A flexible, loop-rich surface that mixes acidic side chains with tyrosines poses a chemical problem: a binder has to cover aromatic rings without stranding charged groups away from water. The target here is a Sushi domain-containing protein from Durocryptodira, and the binder is a 69-residue helical minibinder.

Target sequence: YKKYWNGILPPPKKRCPHPPDIDLAEIVRGEKAEYQEGDVVQYRCYPGYTLVGPEKITCSGEKWTPPPKCLGTGEKCGRPPTIENGDITTFSLKEYAFGSSVEYRCQHYYIIEGERKSYCYNGIWTKAPVCLGKKNIQ

Starting binder: SSFTEDQQRAIENQRRILRRKIAGASEEKRREADRQFDEAVRALREVPPPNFPATLVDAQKRIVAAAQQ

Modelled complex:
Amino acid sequence: YKKYWNGILPPPKKRCPHPPDIDLAEIVRGEKAEYQEGDVVQYRCYPGYTLVGPEKITCSGEKWTPPPKCLGTGEKCGRPPTIENGDITTFSLKEYAFGSSVEYRCQHYYIIEGERKSYCYNGIWTKAPVCLGKKNIQ
Amino acid sequence: SSFTEDQQRAIENQRRILRRKIAGASEEKRREADRQFDEAVRALREVPPPNFPATLVDAQKRIVAAAQQ
């Protein structure tokens, strides 16, 4: 039965934080310095990625509605390369989407040489790093 | 060589995200992050990666992480 805040002026509109940053996407419509109840933003994936979920999200109740994701459309990769004296930092998956990455970490007393991350590009992982013992660094 | 329009738009978007995420950092850290991002963009031009957008996003995330420590 309570409809209005005071009947003369509407209550101040609730604000939202900046919309979520979506990996591999940009906001193409509705970007502002500040956001309030009812504002809408629209996302678009970078070329080569497919939007999954709603392309538009709305500020409601000081929160954004659930945002979309951008997924790669290229060939998946299998398990990342194994390396001596190190491993990836996350649980190994059976398959990885195009554009996925894994990060390597060396065992105690080993120093990483080369690129710490390996990327899935059309079924092929980029070169993994090597782990060198500290005594091998002269 | 020059970036495509799509690449240039992605670069500008990632720079905007970087600037916003580190807005609370010291002026020195903000300047260093900008320099690091400019270096990352230069590297992408000189040795184009197999997946430009993913490499660009990863660079932005690493620079933000470093600036927030």

All structures and outcomes are computed rather than measured, with each effect drawn from a comparison of modelled complexes.

In the starting model, binder helix 1 runs past target H18, D21, E26 and Y46, while helix 3 meets target D23, Y46, Y49, Y119 and Y121. Each mutant is built on, and compared with, the best design so far: the incumbent. Swaps are always in the binder.

What's the likely effect of R16P with K61F?

Result: Likely a large loss in binding. No reliable pose emerges. In the incumbent, binder R16 grazes target E31 and binder K61 forms a salt bridge with target D23. Proline may disrupt helix 1, and phenylalanine cannot pair with an acid, so either could be responsible.

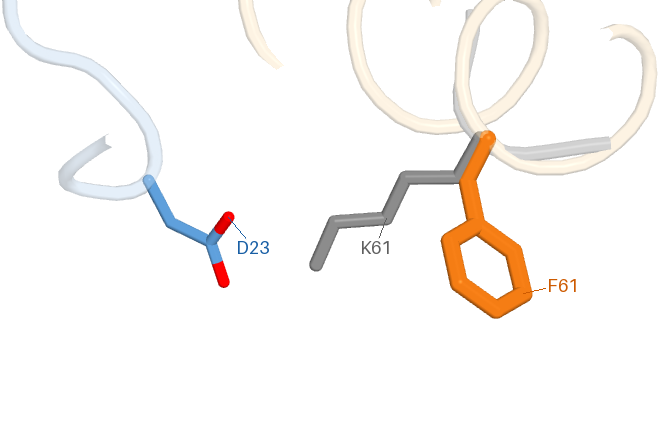
K61F near target D23, with the mutant laid onto the earlier pose (old side chain gray, new orange, target residues blue). The close-ups each come from a single predicted structure, whose polar contacts are dashed; only those that persist from model to model count as bonds in the text.

True or false: N51F strengthens predicted binding.

Result: False; it is essentially unchanged. Binder N51, in helix 3, hydrogen-bonds to target Y49 and lies against Y121. Phenylalanine gives up that bond and, in a shifted pose, rests on target Y119, Y121 and T126. The trade appears even, and the incumbent stays.

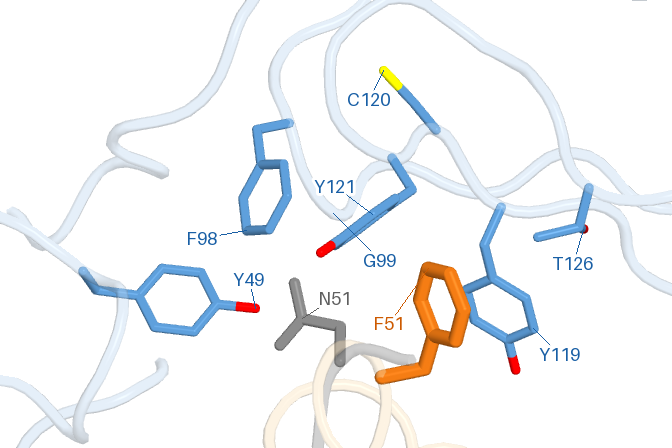
N51F among target Y49, Y119, Y121 and T126.

Is predicted binding lower or higher after N51F with A54R?

Result: Higher. Binder A54 only brushes the target, whereas arginine reaches target D23 for a salt bridge and lies against G99. The pose shifts, binder F51 meets target Y119 and Y121, and binder K21 loses its bridge to target D21. Since N51F alone changes little, arginine probably supplies the gain. Both swaps carry forward.

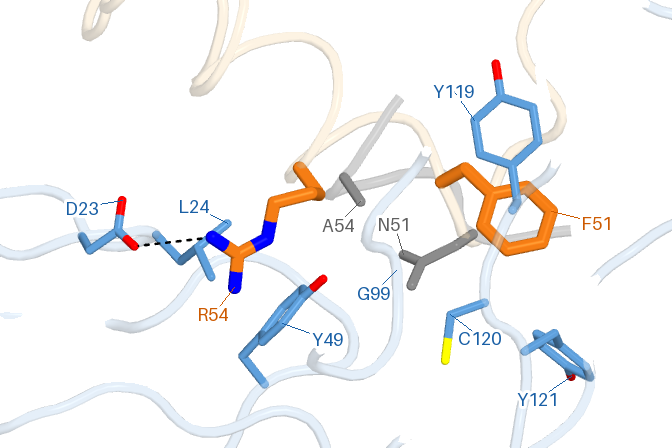
N51F and A54R with target D23, G99, Y119 and Y121.

What's the likely effect of N13Q?

Result: Likely a loss in binding. Binder N13, in helix 1, hydrogen-bonds to target Y46 and the backbone of A25. Glutamine keeps only the packing against target E26. Its extra methylene probably carries the amide out of register, with nothing gained in exchange.

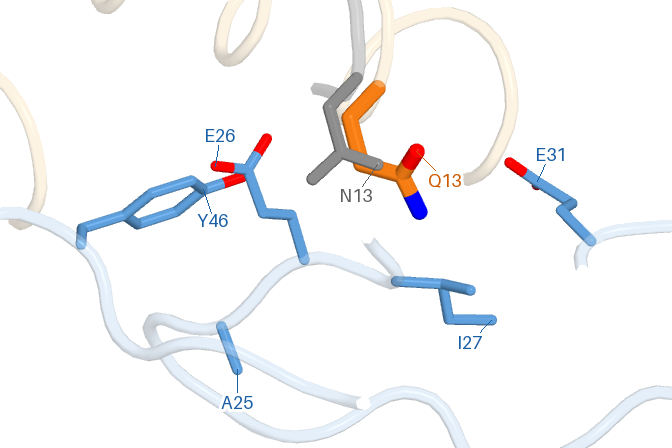
N13Q beside target A25, E26 and Y46.

True or false: T55I strengthens predicted binding.

Result: True, it improves, and T55I joins the incumbent. Binder T55 skims target Y119, and isoleucine has no lasting contact, so the benefit looks indirect, perhaps through a steadier helix 3. Binder K21 regains its bridge to target D21, and binder R54 moves from target G99 onto L24.

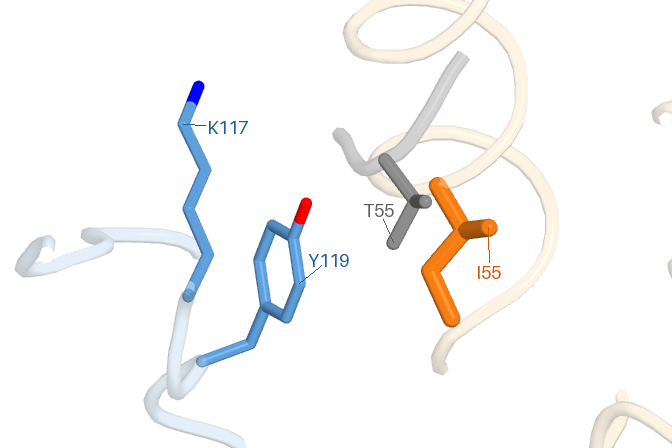
T55I near target K117 and Y119.

Is predicted binding lower or higher after R16H with D58E?

Result: Lower. Histidine gains a hydrogen bond to target E31, but the longer glutamate loses binder D58's salt bridge to target K117 and hydrogen bond to Y119. Binder R54 also parts from target D23. These helix 3 losses plausibly outweigh the gain, though neither swap is isolated.

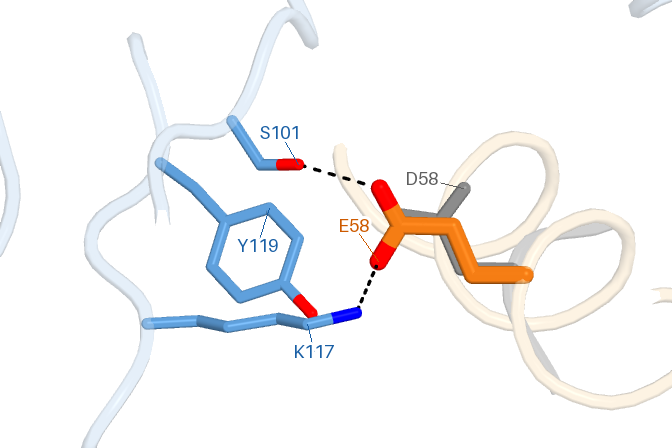
D58E near target K117 and Y119.

What's the likely effect of Q14K with K61P?

Result: Likely a large loss in binding. The mutant finds no dependable pose. The swaps remove binder Q14, which hydrogen-bonds to target Y46, and binder K61, which pairs with target D23. Proline also lacks the backbone NH that helix 3 relies on. Blame cannot be divided.

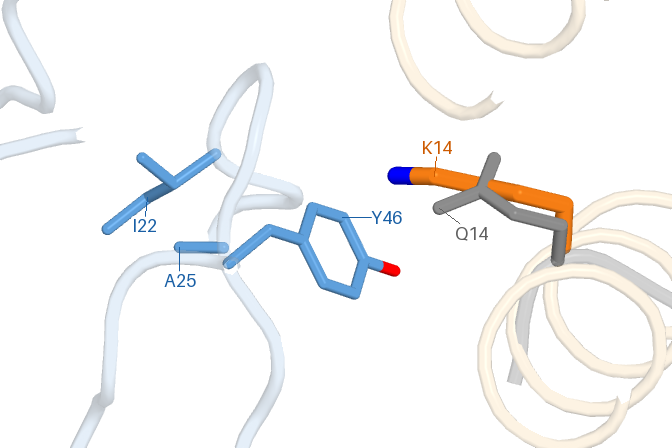
Q14K near target I22, A25 and Y46.

True or false: D58E with K61R strengthens predicted binding.

Result: False; it gets much weaker. Both charges survive, as do the bridges to target K117 and D23. However, binder position 58 loses its hydrogen bond to target Y119, and binder R54 and V57 leave target L24. The larger side chains may nudge helix 3 out of place.

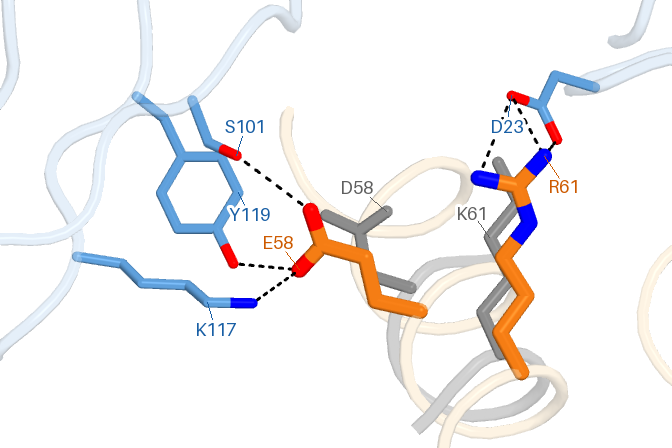
D58E and K61R with target D23, K117 and Y119.

Is predicted binding lower or higher after R16V with R54M?

Result: Lower. Valine loses the faint touch on target E31. Methionine lies against target G99, Y119 and Y121 but cannot replace arginine's bridge to D23, and binder P53 slips off target Y46. The missing charge at 54 is a plausible cause, though valine may contribute.

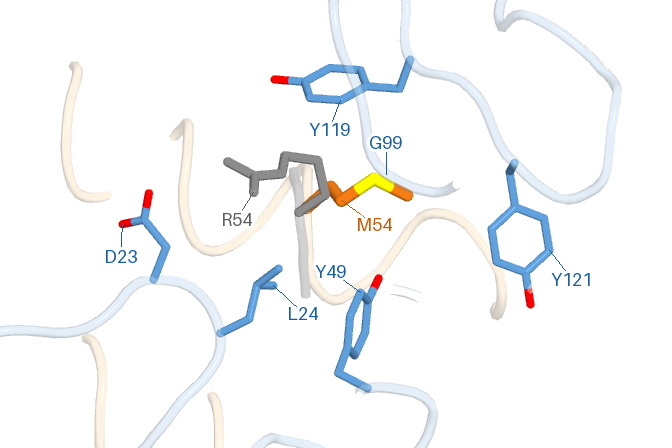
R54M among target D23, G99, Y119 and Y121.

What's the likely effect of N13Y with P53Y?

Result: Likely a gain in binding, and both swaps carry forward. Binder Y13 still lies against target E26, exchanging a hydrogen bond to Y46 for one to the I27 backbone. Binder Y53 covers target Y46 and P47, where proline covered Y46 and Y49. Binder R16 now bridges to target E31, although binder V57 leaves target L24. Longer reach and broad aromatic faces may suit this surface, but neither tyrosine can claim the credit alone.

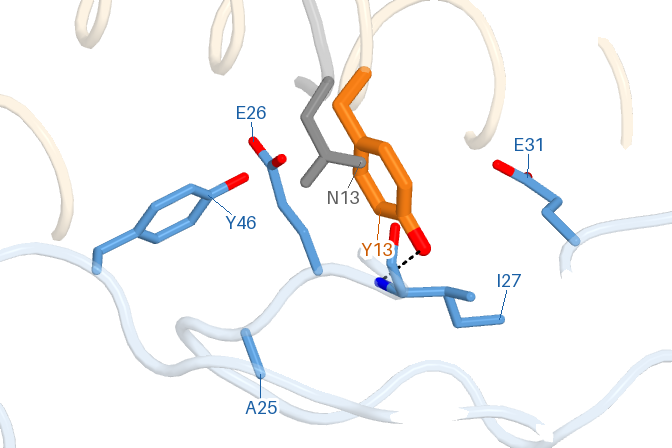
N13Y beside target E26, I27 and Y46.

True or false: A10E with R16K strengthens predicted binding.

Result: False; it gets weaker. In helix 1, glutamate rests on target Y46 as alanine does, and lysine keeps the bridge to target E31. Other contacts even appear, including a bridge from binder R9 to target E26. The contacts do not explain the decline.

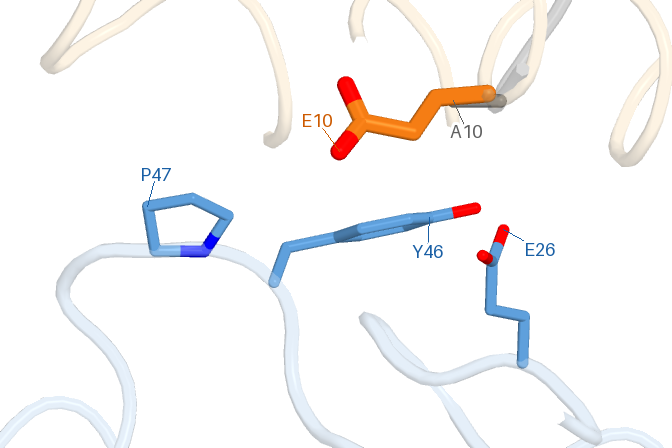
A10E near target E26, Y46 and P47.

Is predicted binding lower or higher after F51L?

Result: Neither; essentially the same. Leucine keeps phenylalanine's contact with target Y121 and loses the one with T126. An aromatic ring seems optional here, and the incumbent keeps F51.

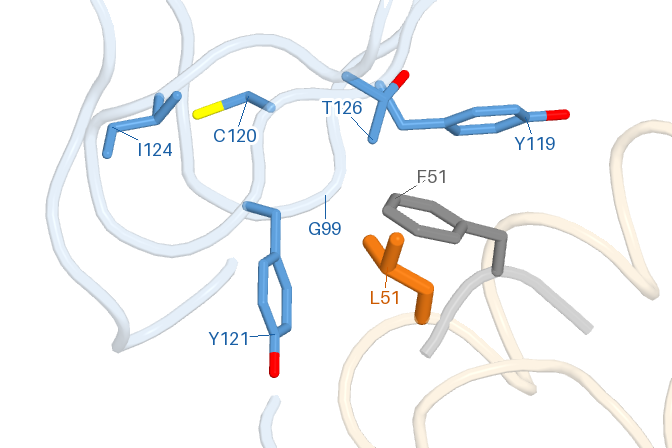
F51L near target Y121, I124 and T126.

What's the likely effect of Y13R with R54P?

Result: Likely a large loss in binding. Arginine at 13 bridges to target E31 and touches I27, but gives up tyrosine's backbone hydrogen bond and packing on E26. Proline at 54 meets target Y119, abandons D23 and L24, and may distort helix 3. Either swap could be costly.

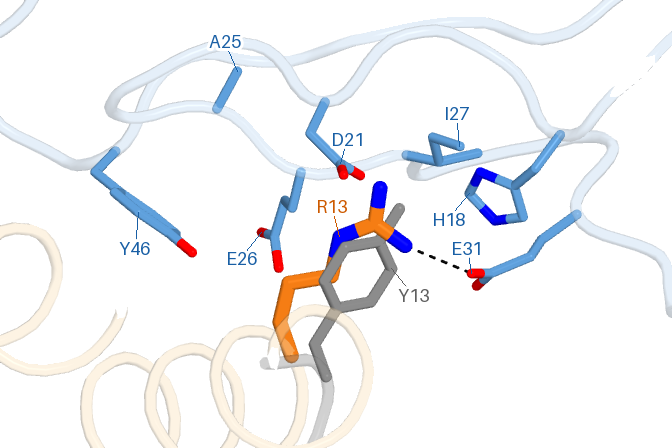
Y13R among target E26, I27 and E31.

True or false: R20E with R54E strengthens predicted binding.

Result: False; it gets much weaker. Binder R20, in helix 1, stacks against and hydrogen-bonds to target H18 while bridging to D21; glutamate hardly reaches H18. Binder E54 hydrogen-bonds to target Y49 but loses D23, and binder I17 leaves target D21. Reversing charges beside these aspartates probably turns attraction into repulsion.

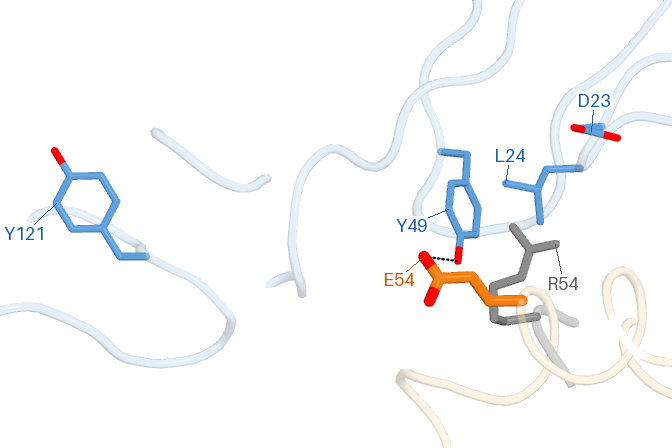
R54E near target D23, L24 and Y49.

Is predicted binding lower or higher after I17T with K21V?

Result: Neither; essentially the same, so the incumbent stands. Binder I17 presses on target D21 and binder K21 bridges to it, while their shorter replacements only graze it. These helix 1 contacts may be dispensable, or offset by new helix 3 packing on target L24, G99 and Y119.

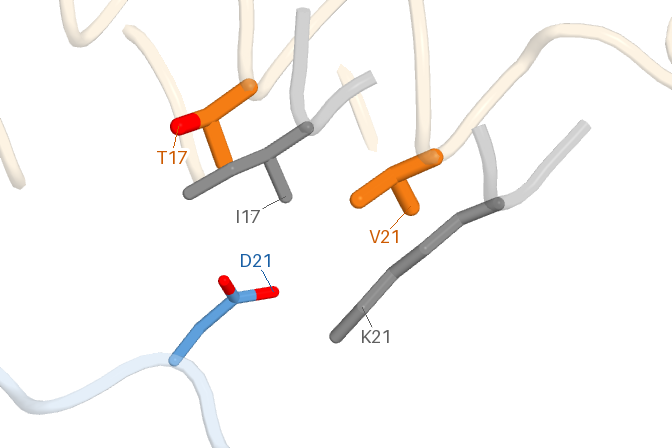
I17T and K21V beside target D21.

What's the likely effect of R20N with R54N?

Result: Likely a large loss in binding. Binder N20 holds no stable contact. Binder N54 hydrogen-bonds to target Y49 and the G99 backbone but no longer pairs with D23. Neutral replacements also fare badly, suggesting that at least one arginine is needed for its charge and reach.

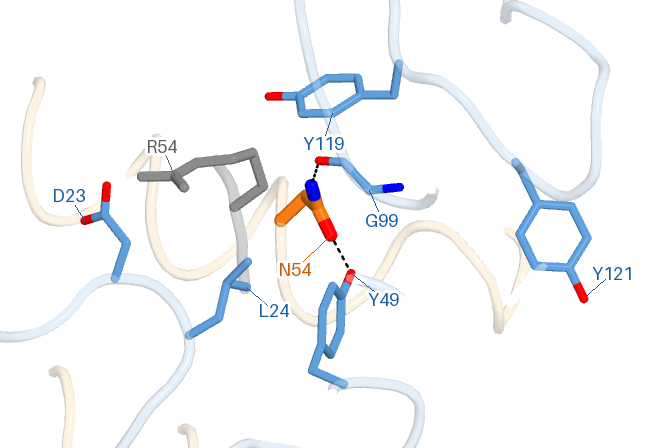
R54N among target D23, Y49, G99 and Y119.

The best design overall carries N13Y, N51F, P53Y, A54R and T55I. Its predicted binding is far better than the start's, with a confidently modelled interface.

Final binder: SSFTEDQQRAIEYQRRILRRKIAGASEEKRREADRQFDEAVRALREVPPPFFYRILVDAQKRIVAAAQQ

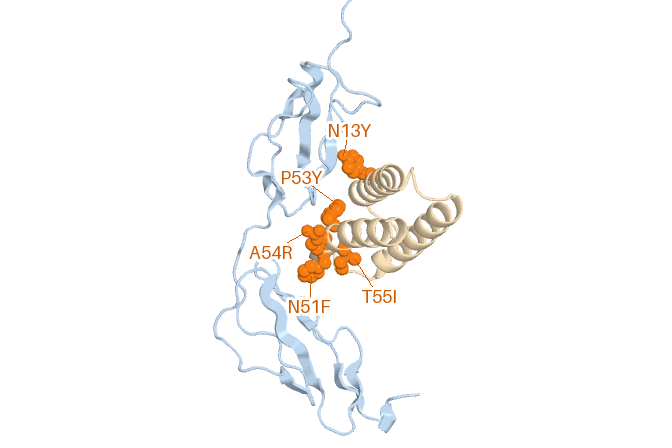
The final complex, with the target pale blue, the binder pale orange and side chains changed from the start as orange spheres.

The predictions favor long, positive side chains facing this target's acids: binder R54 and K61 at target D23, R20 at target D21 and H18, and R16 at target E31. Support is clearest for R54, since the others change only alongside second swaps.

They also favor tyrosines at binder 13 and 53, tested as a pair, against target E26 and I27 and target Y46 and P47 respectively. Binder A10 and Q14 complete the contact with target Y46. Isoleucine is preferred to threonine at binder 55, while position 51 accepts phenylalanine or leucine, and 17 and 21 tolerate smaller residues together.

The models argue against prolines at binder 16, 54 or 61, against acidic or neutral replacements for the R20 and R54 pair, and against assuming that conservative swaps such as N13Q or D58E are harmless.